Researcher: The surface this antibody Fv covers is a patch of helices, a connecting loop and a neighbouring strand on KhpA, an RNA-binding protein from Verrucomicrobiota.

The target sequence, possibly a single domain, is: MQEFLEHVLPLLIDYPEDMVLTKQTSGKRTTFHLKVRQTDVGKVIGKHGQTIVAIRNLLSASAARHGEKAQLEIVE

The starting design is: VH: QVQLVQSGAEVKKPGSSVKVSCKASGYISSASVISWVRQAPGQGLEWIGGILLVNDEPNYNAKFQGRVTITVDKSTTTAYMELSSLRSEDTAVYFCARVDYSSTIVGMDVWGQGTTVTVSS VL: DIQMTQSPSSLSASVGDRVTITCKASQSILENLAWYQQKPGKAPKFLIYAASSLYSGVPDRFSGSGSGTDFTLTISSLQPEDFATYFCQQVLGLPWTFGQGTKLEIK

Backbone model:
Amino acid sequence: MQEFLEHVLPLLIDYPEDMVLTKQTSGKRTTFHLKVRQTDVGKVIGKHGQTIVAIRNLLSASAARHGEKAQLEIVE
Amino acid sequence: QVQLVQSGAEVKKPGSSVKVSCKASGYISSASVISWVRQAPGQGLEWIGGILLVNDEPNYNAKFQGRVTITVDKSTTTAYMELSSLRSEDTAVYFCARVDYSSTIVGMDVWGQGTTVTVSS
Amino acid sequence: DIQMTQSPSSLSASVGDRVTITCKASQSILENLAWYQQKPGKAPKFLIYAASSLYSGVPDRFSGSGSGTDFTLTISSLQPEDFATYFCQQVLGLPWTFGQGTKLEIK
Repeated sequence: MQEFLEHVLPLLIDYPEDMVLTKQTSGKRTTFHLKVRQTDVGKVIGKHGQTIVAIRNLLSASAARHGEKAQLEIVE
Repeated sequence: QVQLVQSGAEVKKPGSSVKVSCKASGYISSASVISWVRQAPGQGLEWIGGILLVNDEPNYNAKFQGRVTITVDKSTTTAYMELSSLRSEDTAVYFCARVDYSSTIVGMDVWGQGTTVTVSS
Repeated sequence: DIQMTQSPSSLSASVGDRVTITCKASQSILENLAWYQQKPGKAPKFLIYAASSLYSGVPDRFSGSGSGTDFTLTISSLQPEDFATYFCQQVLGLPWTFGQGTKLEIK
């Protein structure tokens, strides 16, 4: 899960050096918190949320194969 | 506690335009979309379009493309939906709603009170 | 466009009844489904996101289930304040589309 996000997210943005990805795990749930430069937020969201929804759907599918839940939140 | 407050009811003639405002109060993430939905009398809900706050990027339902313009004034956190070339079938209650893409909770979680637009001769 | 079809269109029930409303998507939407409650003259209220997760402040008598194309909203013990129209909505693809609504009336 983390490796997937660390590979994909930098490819979407102009300033990957400013990207911070942290996680918080509680039982079988992991929440990822993503911070990027403000000008890159729209690139992570994508047109009408299409990109972030796709990332979240893939993340959820990967977690579910192991009886787990994963969430991705964008923080400012 | 986010609230969306819309402008008041409007009565319009066919062929004219209407511009409805939606003012947000409280904190709204820049990863939010202000979306617009209408409901004709006795009918279901129809998505019109929305605008992403972080980059002012609008998107429209193709049904309304060419007649609708959605904008936002970030200094007042007020979104606007303008519908032109009005017809009687545009008579509806128009709602704005927030979608917050910063969280995994995807849906219209905060709604304005609605603005009744009546198109009649 | 992804079409959403609800069943039934209307339903009469008594306080205390278990009520189930179904929603069917014309193609797989995974779990990208929301449910709303609307009372006459009011804006819709958000009930359920991601097919099965309760929005904050929603009573736990409401539950949602399903994935892919077939979804249900269940009210386990109907209360007087639950008489309303219920809408499902897919949030996977644009344009966002709603089911036609299910009107829940008191018997």

Modeller: All effects on binding described here come from a model that predicts structures, so neither the structures nor the outcomes are laboratory measurements. Numbering runs sequentially along each chain, without an antibody scheme. Binder residues carry VH or VL, and all others belong to the target. Each candidate is built on and compared with the template, the best design so far.

Researcher: In CDR-H3, VH T104 rests against target R56 and Q71. What does VH T104D do?

Modeller: The predicted effect is positive, and this candidate becomes the template. Aspartate keeps both contacts, adding a salt bridge to R56 and a hydrogen bond to the L72 backbone. A short, negative side chain probably suits this spot because it can link the helix's positive arginine to the strand.

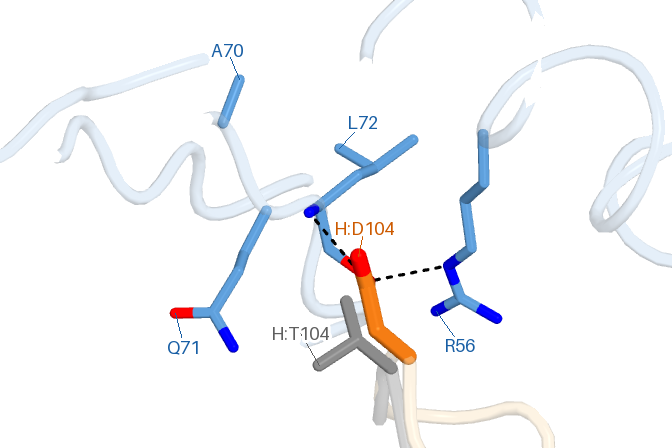
VH T104D is shown with the old side chain gray, the new one orange, and target R56, A70, Q71 and L72 blue. Here and below, any dashes link polar atoms that lie close in one sampled model; the text goes by what most predictions agree on, which may be fewer bonds.

Researcher: VH S30 in CDR-H1 hydrogen-bonds to Q38 and E76, while VH D104 holds R56 and L72. What about VH S30K with VH D104G?

Modeller: That is a poorer predicted binder, so the template stays. Lysine retains only the backbone bond to E76, glycine hardly reaches the target, and VH S102 loses its backbone bond to R56. Lost polar contacts at either site could be responsible.

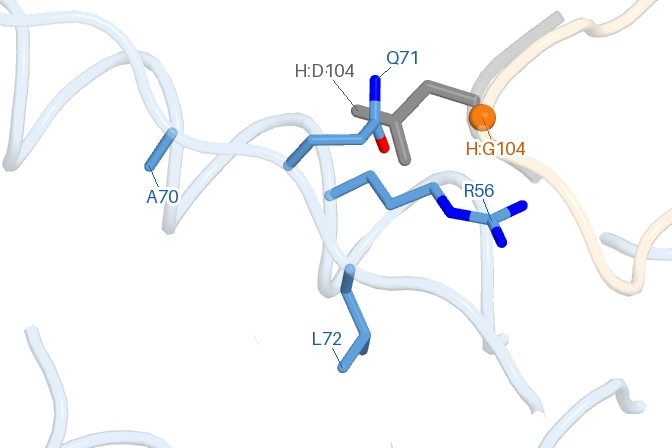
VH D104G is shown beside target R56, A70, Q71 and L72.

Researcher: Within CDR-H3, VH S103 bonds to R56 through its backbone and VH V106 grazes V53. How do VH S103T and VH V106L fare?

Modeller: Together they are predicted to be helpful, and both enter the template. Threonine keeps the backbone bond, while leucine settles against V53. The longer hydrophobic side chain may fill a gap beside the helix, though neither substitution is assessed alone.

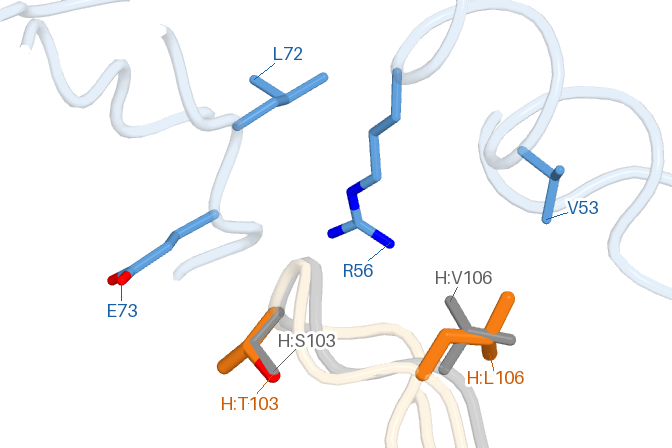
VH S103T and VH V106L appear with target V53, R56, L72 and E73.

Researcher: Suppose VH T103S and VH D104T restore the starting residues where the template has a backbone bond and a salt bridge to R56.

Modeller: The predicted effect is negative, and neither is kept. Serine preserves the backbone bond, but threonine contacts only Q71. Losing the links to R56 and L72 is the likely cost, consistent with the earlier single substitution at VH 104.

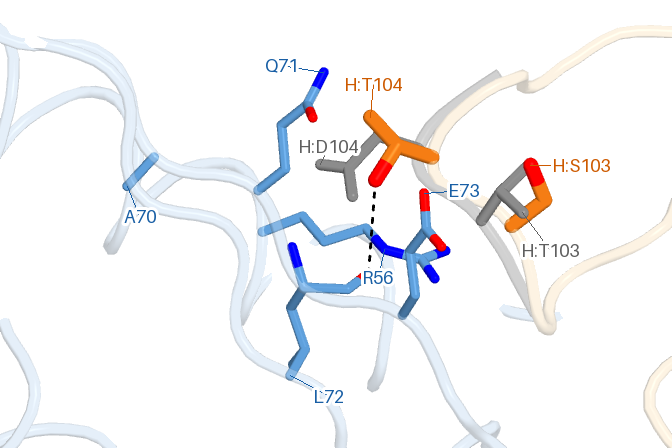
VH T103S and VH D104T are drawn near target R56, Q71, L72 and E73.

Researcher: In the template, VL N32 of CDR-L1 lightly brushes V53 and N57, and VL L92 of CDR-L3 just reaches N57. What follows from VL N32L with VL L92N?

Modeller: The pair is predicted to be harmless but offers no gain, so the template stands. VL L32 lies against V53, VL N92 finds no steady partner, and VL L30 loses its contact with N57. The gain and losses may cancel.

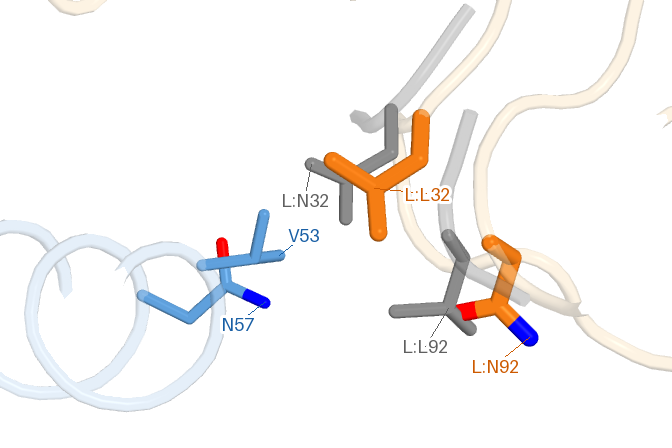
VL N32L and VL L92N are shown with target V53 and N57.

Researcher: VL G93 in CDR-L3 has no lasting contact with the target. What happens with VL G93T?

Modeller: The predicted effect is neutral, and glycine stays. Threonine also makes no steady contact, which probably explains why it matters so little.

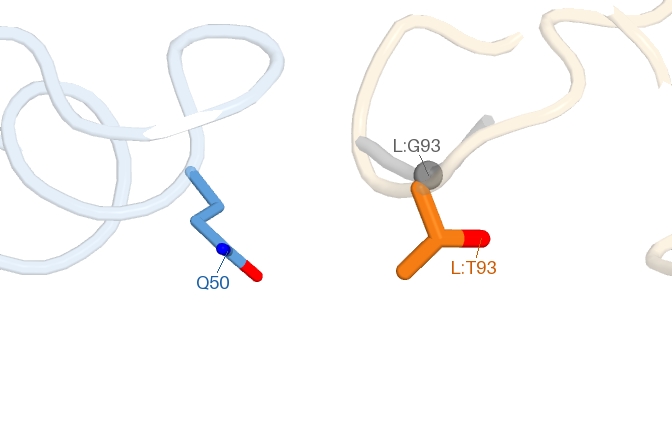
VL G93T is drawn with target Q50.

Researcher: In CDR-H2, VH N55 skims G42 and VH N59 sits against H48. How about VH N55L plus VH N59H?

Modeller: This candidate is a poorer predicted binder and is set aside. Leucine makes fuller contact with G42, histidine adds hydrogen bonding to H48, and VH Y101 gains contact with V53. However, VH S29 loses a hydrogen bond to E76. That loss may matter, but the contacts do not clearly explain the outcome.

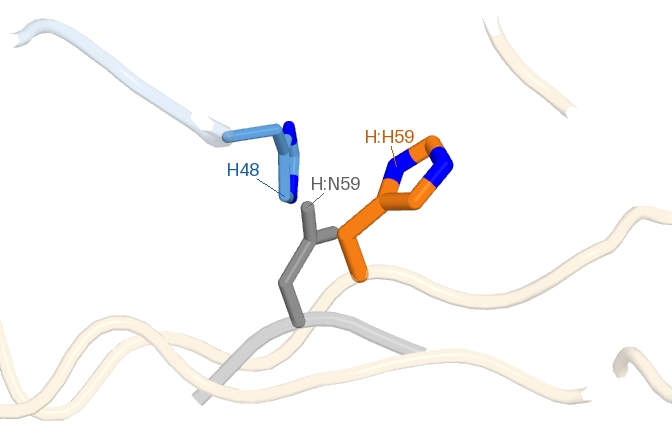
VH N59H appears beside target H48.

Researcher: VH L52 in CDR-H2 leans on I45, and the VH T103 backbone bonds to R56. What do VH L52S and VH T103D give?

Modeller: They are predicted to be harmful together, leaving the template unchanged. Aspartate keeps the backbone bond, but serine loses I45 and VH V54 loses V41, although VH A31 gains contact with I45. Thinner coverage of this hydrophobic patch is a plausible cause, and the added charge could also contribute.

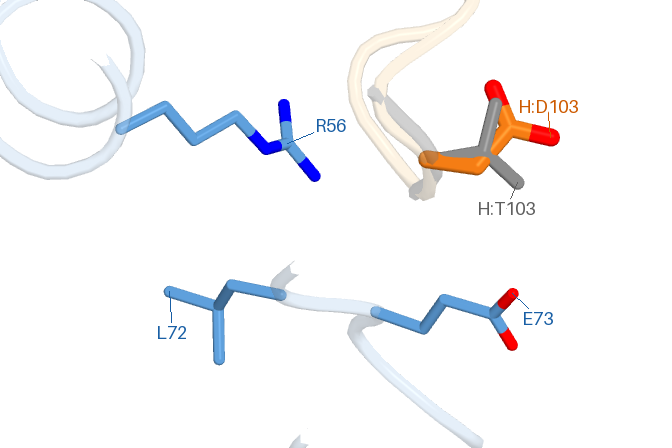
VH T103D is shown near target R56, L72 and E73.

Researcher: Take VH D104E with VL N32W. The aspartate forms the salt bridge to R56, while the asparagine only grazes V53 and N57.

Modeller: The predicted effect is negative, so both are dropped. Glutamate retains the salt bridge and the L72 bond, and tryptophan lies against V53 and N57, hydrogen-bonding to the latter. The contacts leave the decline unexplained, though either larger side chain might fit with some strain.

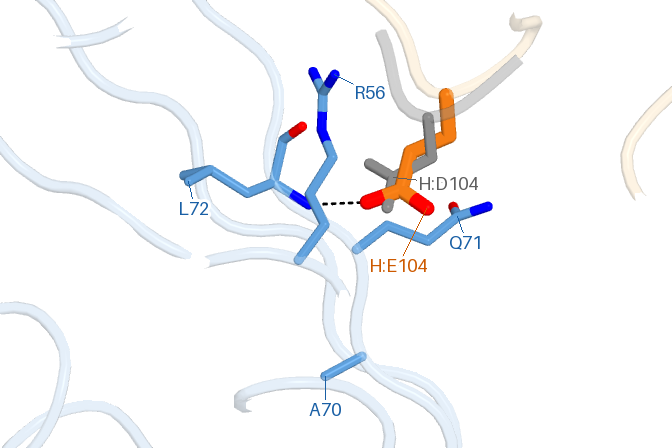
VH D104E is drawn among target R56, A70, Q71 and L72.

Researcher: What if VH L52F replaces the leucine against I45, and VH D104L replaces the aspartate linking R56 and L72?

Modeller: That is a far poorer predicted binder, and the template holds. Phenylalanine contacts I45 and H48, and VH V54 picks up G42, but VH L104 keeps only Q71. Leucine's side chain can supply neither the salt bridge nor the hydrogen bond, which probably costs something. The aromatic ring's share in the large drop cannot be separated out.

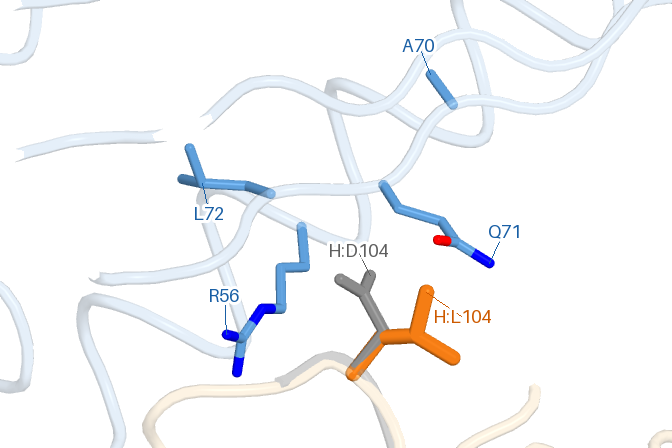
VH D104L appears with target R56, A70, Q71 and L72.

Researcher: VH A31 in CDR-H1 makes only glancing contact with V41, I45 and E76. How does VH A31M fare alongside VH D104N at the salt bridge?

Modeller: The combination is predicted to be harmful and is not retained. Methionine nestles against V41, I45, I74 and E76, but VH S30 loses its bond to Q38. Asparagine hydrogen-bonds to R56 and the L72 backbone, without a salt bridge. The missing charge, a disturbed CDR-H1 or both may outweigh the extra packing.

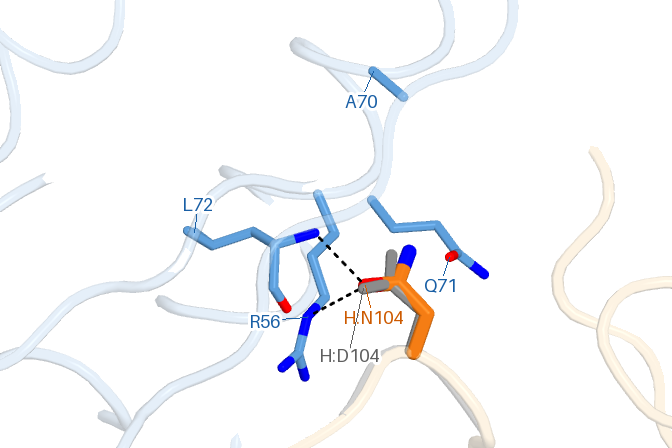
VH D104N is shown beside target R56, A70, Q71 and L72.

Researcher: VH Y27, also in CDR-H1, hydrogen-bonds to E76. What does VH Y27F change?

Modeller: Predicted binding is about the same, and the template keeps tyrosine. Without the hydroxyl, phenylalanine has no steady target contact. That bond seems dispensable, perhaps because VH S29 and VH S30 also engage E76.

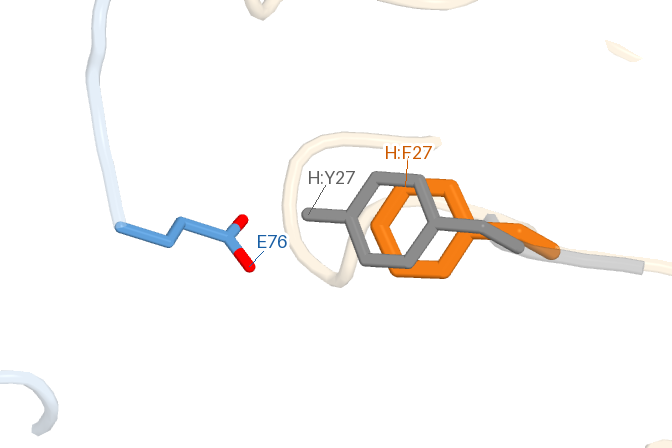
VH Y27F is drawn with target E76.

Researcher: And VH D104V alone, where aspartate touches R56, Q71 and L72?

Modeller: Its predicted effect is negative, so aspartate remains. Valine touches Q71 but loses the salt bridge and the bond to the L72 backbone. As a single substitution, it supports the inference that this site needs polar interactions that a hydrophobic group of similar size cannot provide.

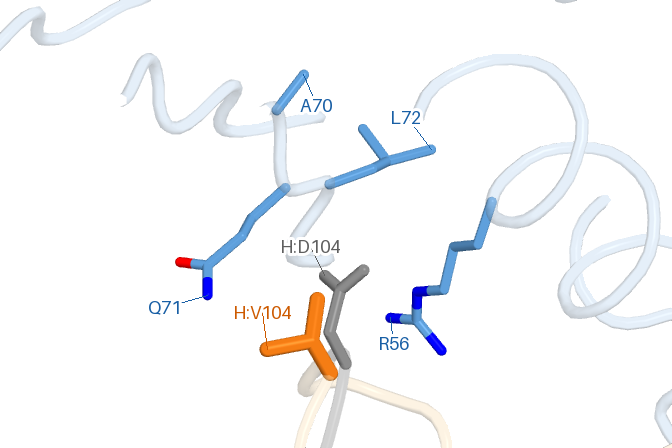
VH D104V appears near target R56, A70, Q71 and L72.

Researcher: Consider VH D104E with VL L92D, changing the partner of R56 and the leucine that skims N57.

Modeller: The candidate is a poorer predicted binder and is not adopted. Glutamate again preserves the aspartate's interactions, while VL D92 has no stable contact. Glutamate's extra length and flexibility may be a liability, but the contacts do not settle which substitution is responsible.

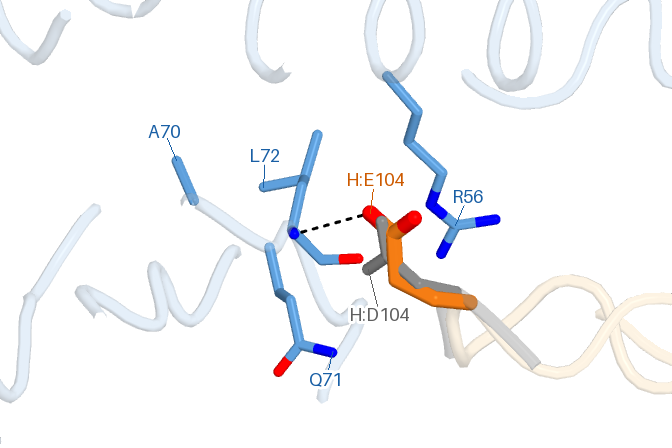
VH D104E is shown with target R56, A70, Q71 and L72.

Researcher: VL L94 in CDR-L3 rests on H48. What is the outcome of VL L94K?

Modeller: It is predicted to be harmless, with no advantage, so leucine stays. Lysine still lies against H48, and VL W96 gains a hydrogen bond to that histidine. The hydrocarbon stretch of lysine can probably stand in for leucine.

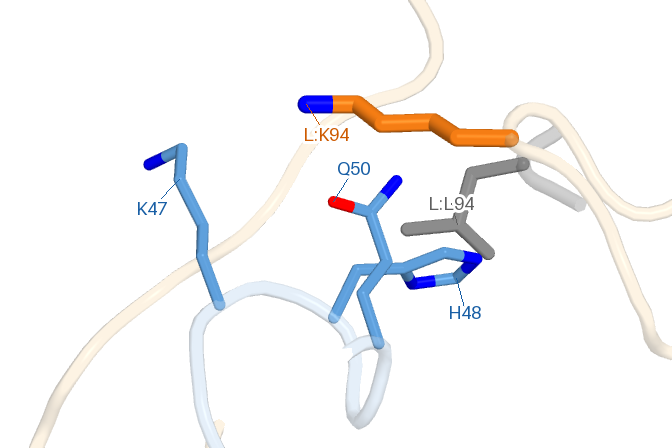
VL L94K is drawn beside target K47, H48 and Q50.

Researcher: Neither VL V91 nor VL W96 in CDR-L3 contacts the target steadily in the template. What about VL V91L with VL W96L?

Modeller: This is a better predicted binder and becomes the template. The new leucines make only faint contact, VL L91 with V53 and VL L96 with H48. Elsewhere, VH A31 now rests on I45 and VH Y101 on V53. The benefit may be indirect, with the pair letting VH settle more closely on the target.

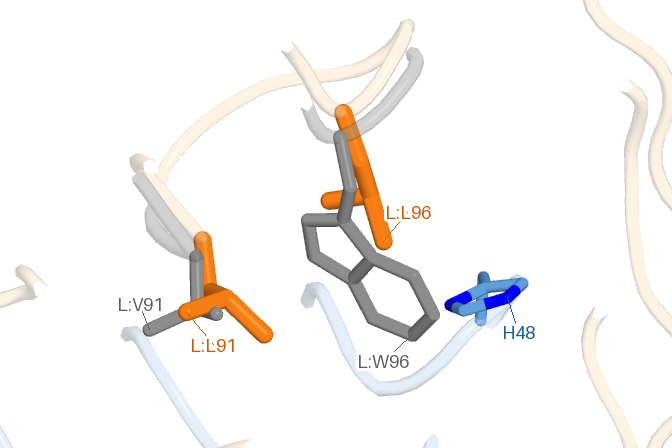
VL V91L and VL W96L appear with target H48.

Researcher: Now VL L91 grazes V53, and VL L94 lies against H48 and Q50. How do VL L91R and VL L94T compare?

Modeller: The pair is predicted to be harmful, and both leucines stay. Arginine still only brushes V53, and threonine keeps H48 but loses Q50. VH S35 and VH Y101 lose hydrogen bonds to H48, and VH Y101 also loses V53. These more polar residues probably unsettle the arrangement around the histidine.

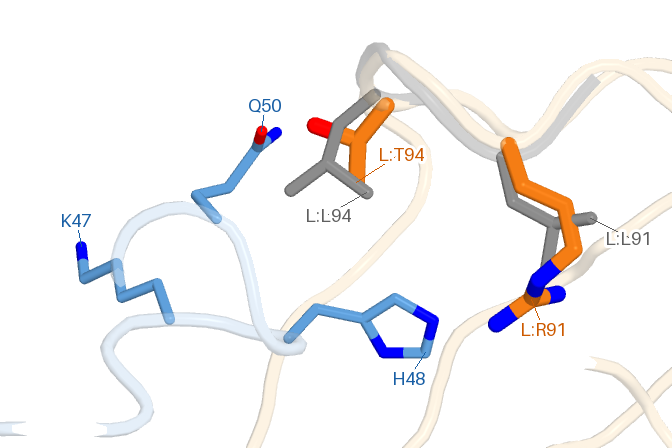
VL L91R and VL L94T are shown near target K47, H48 and Q50.

Researcher: VH S35 in CDR-H1 hydrogen-bonds to H48, and VH D104 pairs with R56. What comes of VH S35G with VH D104E?

Modeller: The predicted effect is strongly negative, and neither is carried forward. Glutamate keeps its usual contacts, but glycine makes no steady ones. H48 also loses its contacts with VH V33 and framework VH W47, and a hydrogen bond from VH Y101. Since the other glutamate candidates decline less, a disrupted H48 pocket plausibly adds to the damage, although their template differs.

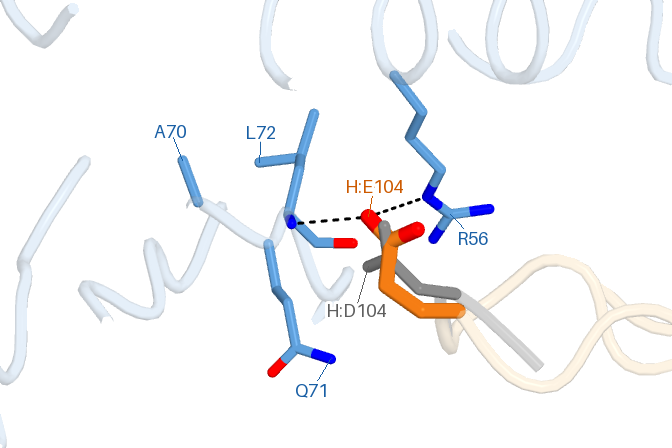
VH D104E is drawn beside target R56, A70, Q71 and L72.

Researcher: Which design is best overall?

Modeller: The one carrying VH S103T, VH T104D, VH V106L, VL V91L and VL W96L. It is a far better predicted binder than the start, with a confidently modelled interface.

Its sequence is: VH: QVQLVQSGAEVKKPGSSVKVSCKASGYISSASVISWVRQAPGQGLEWIGGILLVNDEPNYNAKFQGRVTITVDKSTTTAYMELSSLRSEDTAVYFCARVDYSTDILGMDVWGQGTTVTVSS VL: DIQMTQSPSSLSASVGDRVTITCKASQSILENLAWYQQKPGKAPKFLIYAASSLYSGVPDRFSGSGSGTDFTLTISSLQPEDFATYFCQQLLGLPLTFGQGTKLEIK

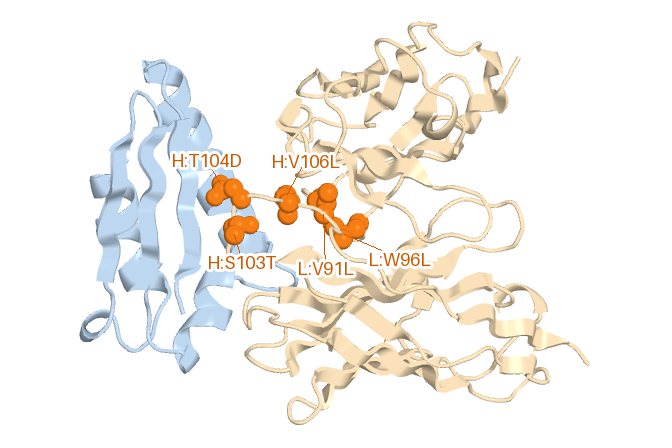
The whole final complex shows the target in pale blue, the binder in pale orange, and side chains that differ from the start as orange spheres.

Researcher: What does this target want from a binder?

Modeller: The predictions favor a CDR-H3 that grips R56 and the adjacent strand. Aspartate at VH 104 is the best-supported choice, short and negative, engaging both R56 and the L72 backbone. The backbone of VH 101 to 103 also bonds to R56, and VH S102 pairs with the backbone of I74.

They also favor hydrophobic cover for V41, I45 and V53, supplied by VH V54, VH L52, VH A31 and VH L106, with the aromatic VH Y101 spanning I45, H48, G49, I52 and V53. H48 appears to want a snug pocket, with hydrogen bonds from VH S35 and VH Y101 and leucines nearby in CDR-L3. Small hydroxyl side chains at VH 29 and 30 suit the polar patch around Q38 and E76, while VL L30 and VL N32 engage N57.

The substitutions at VH 27 and VL 93, and lysine at VL 94, are tolerated. The predictions argue against uncharged residues at VH 104. With less certainty, because the evidence comes from paired substitutions, they also argue against glutamate there, serine or phenylalanine at VH 52, and changes that loosen the H48 pocket. Extra contacts from a larger side chain do not by themselves make a better predicted binder.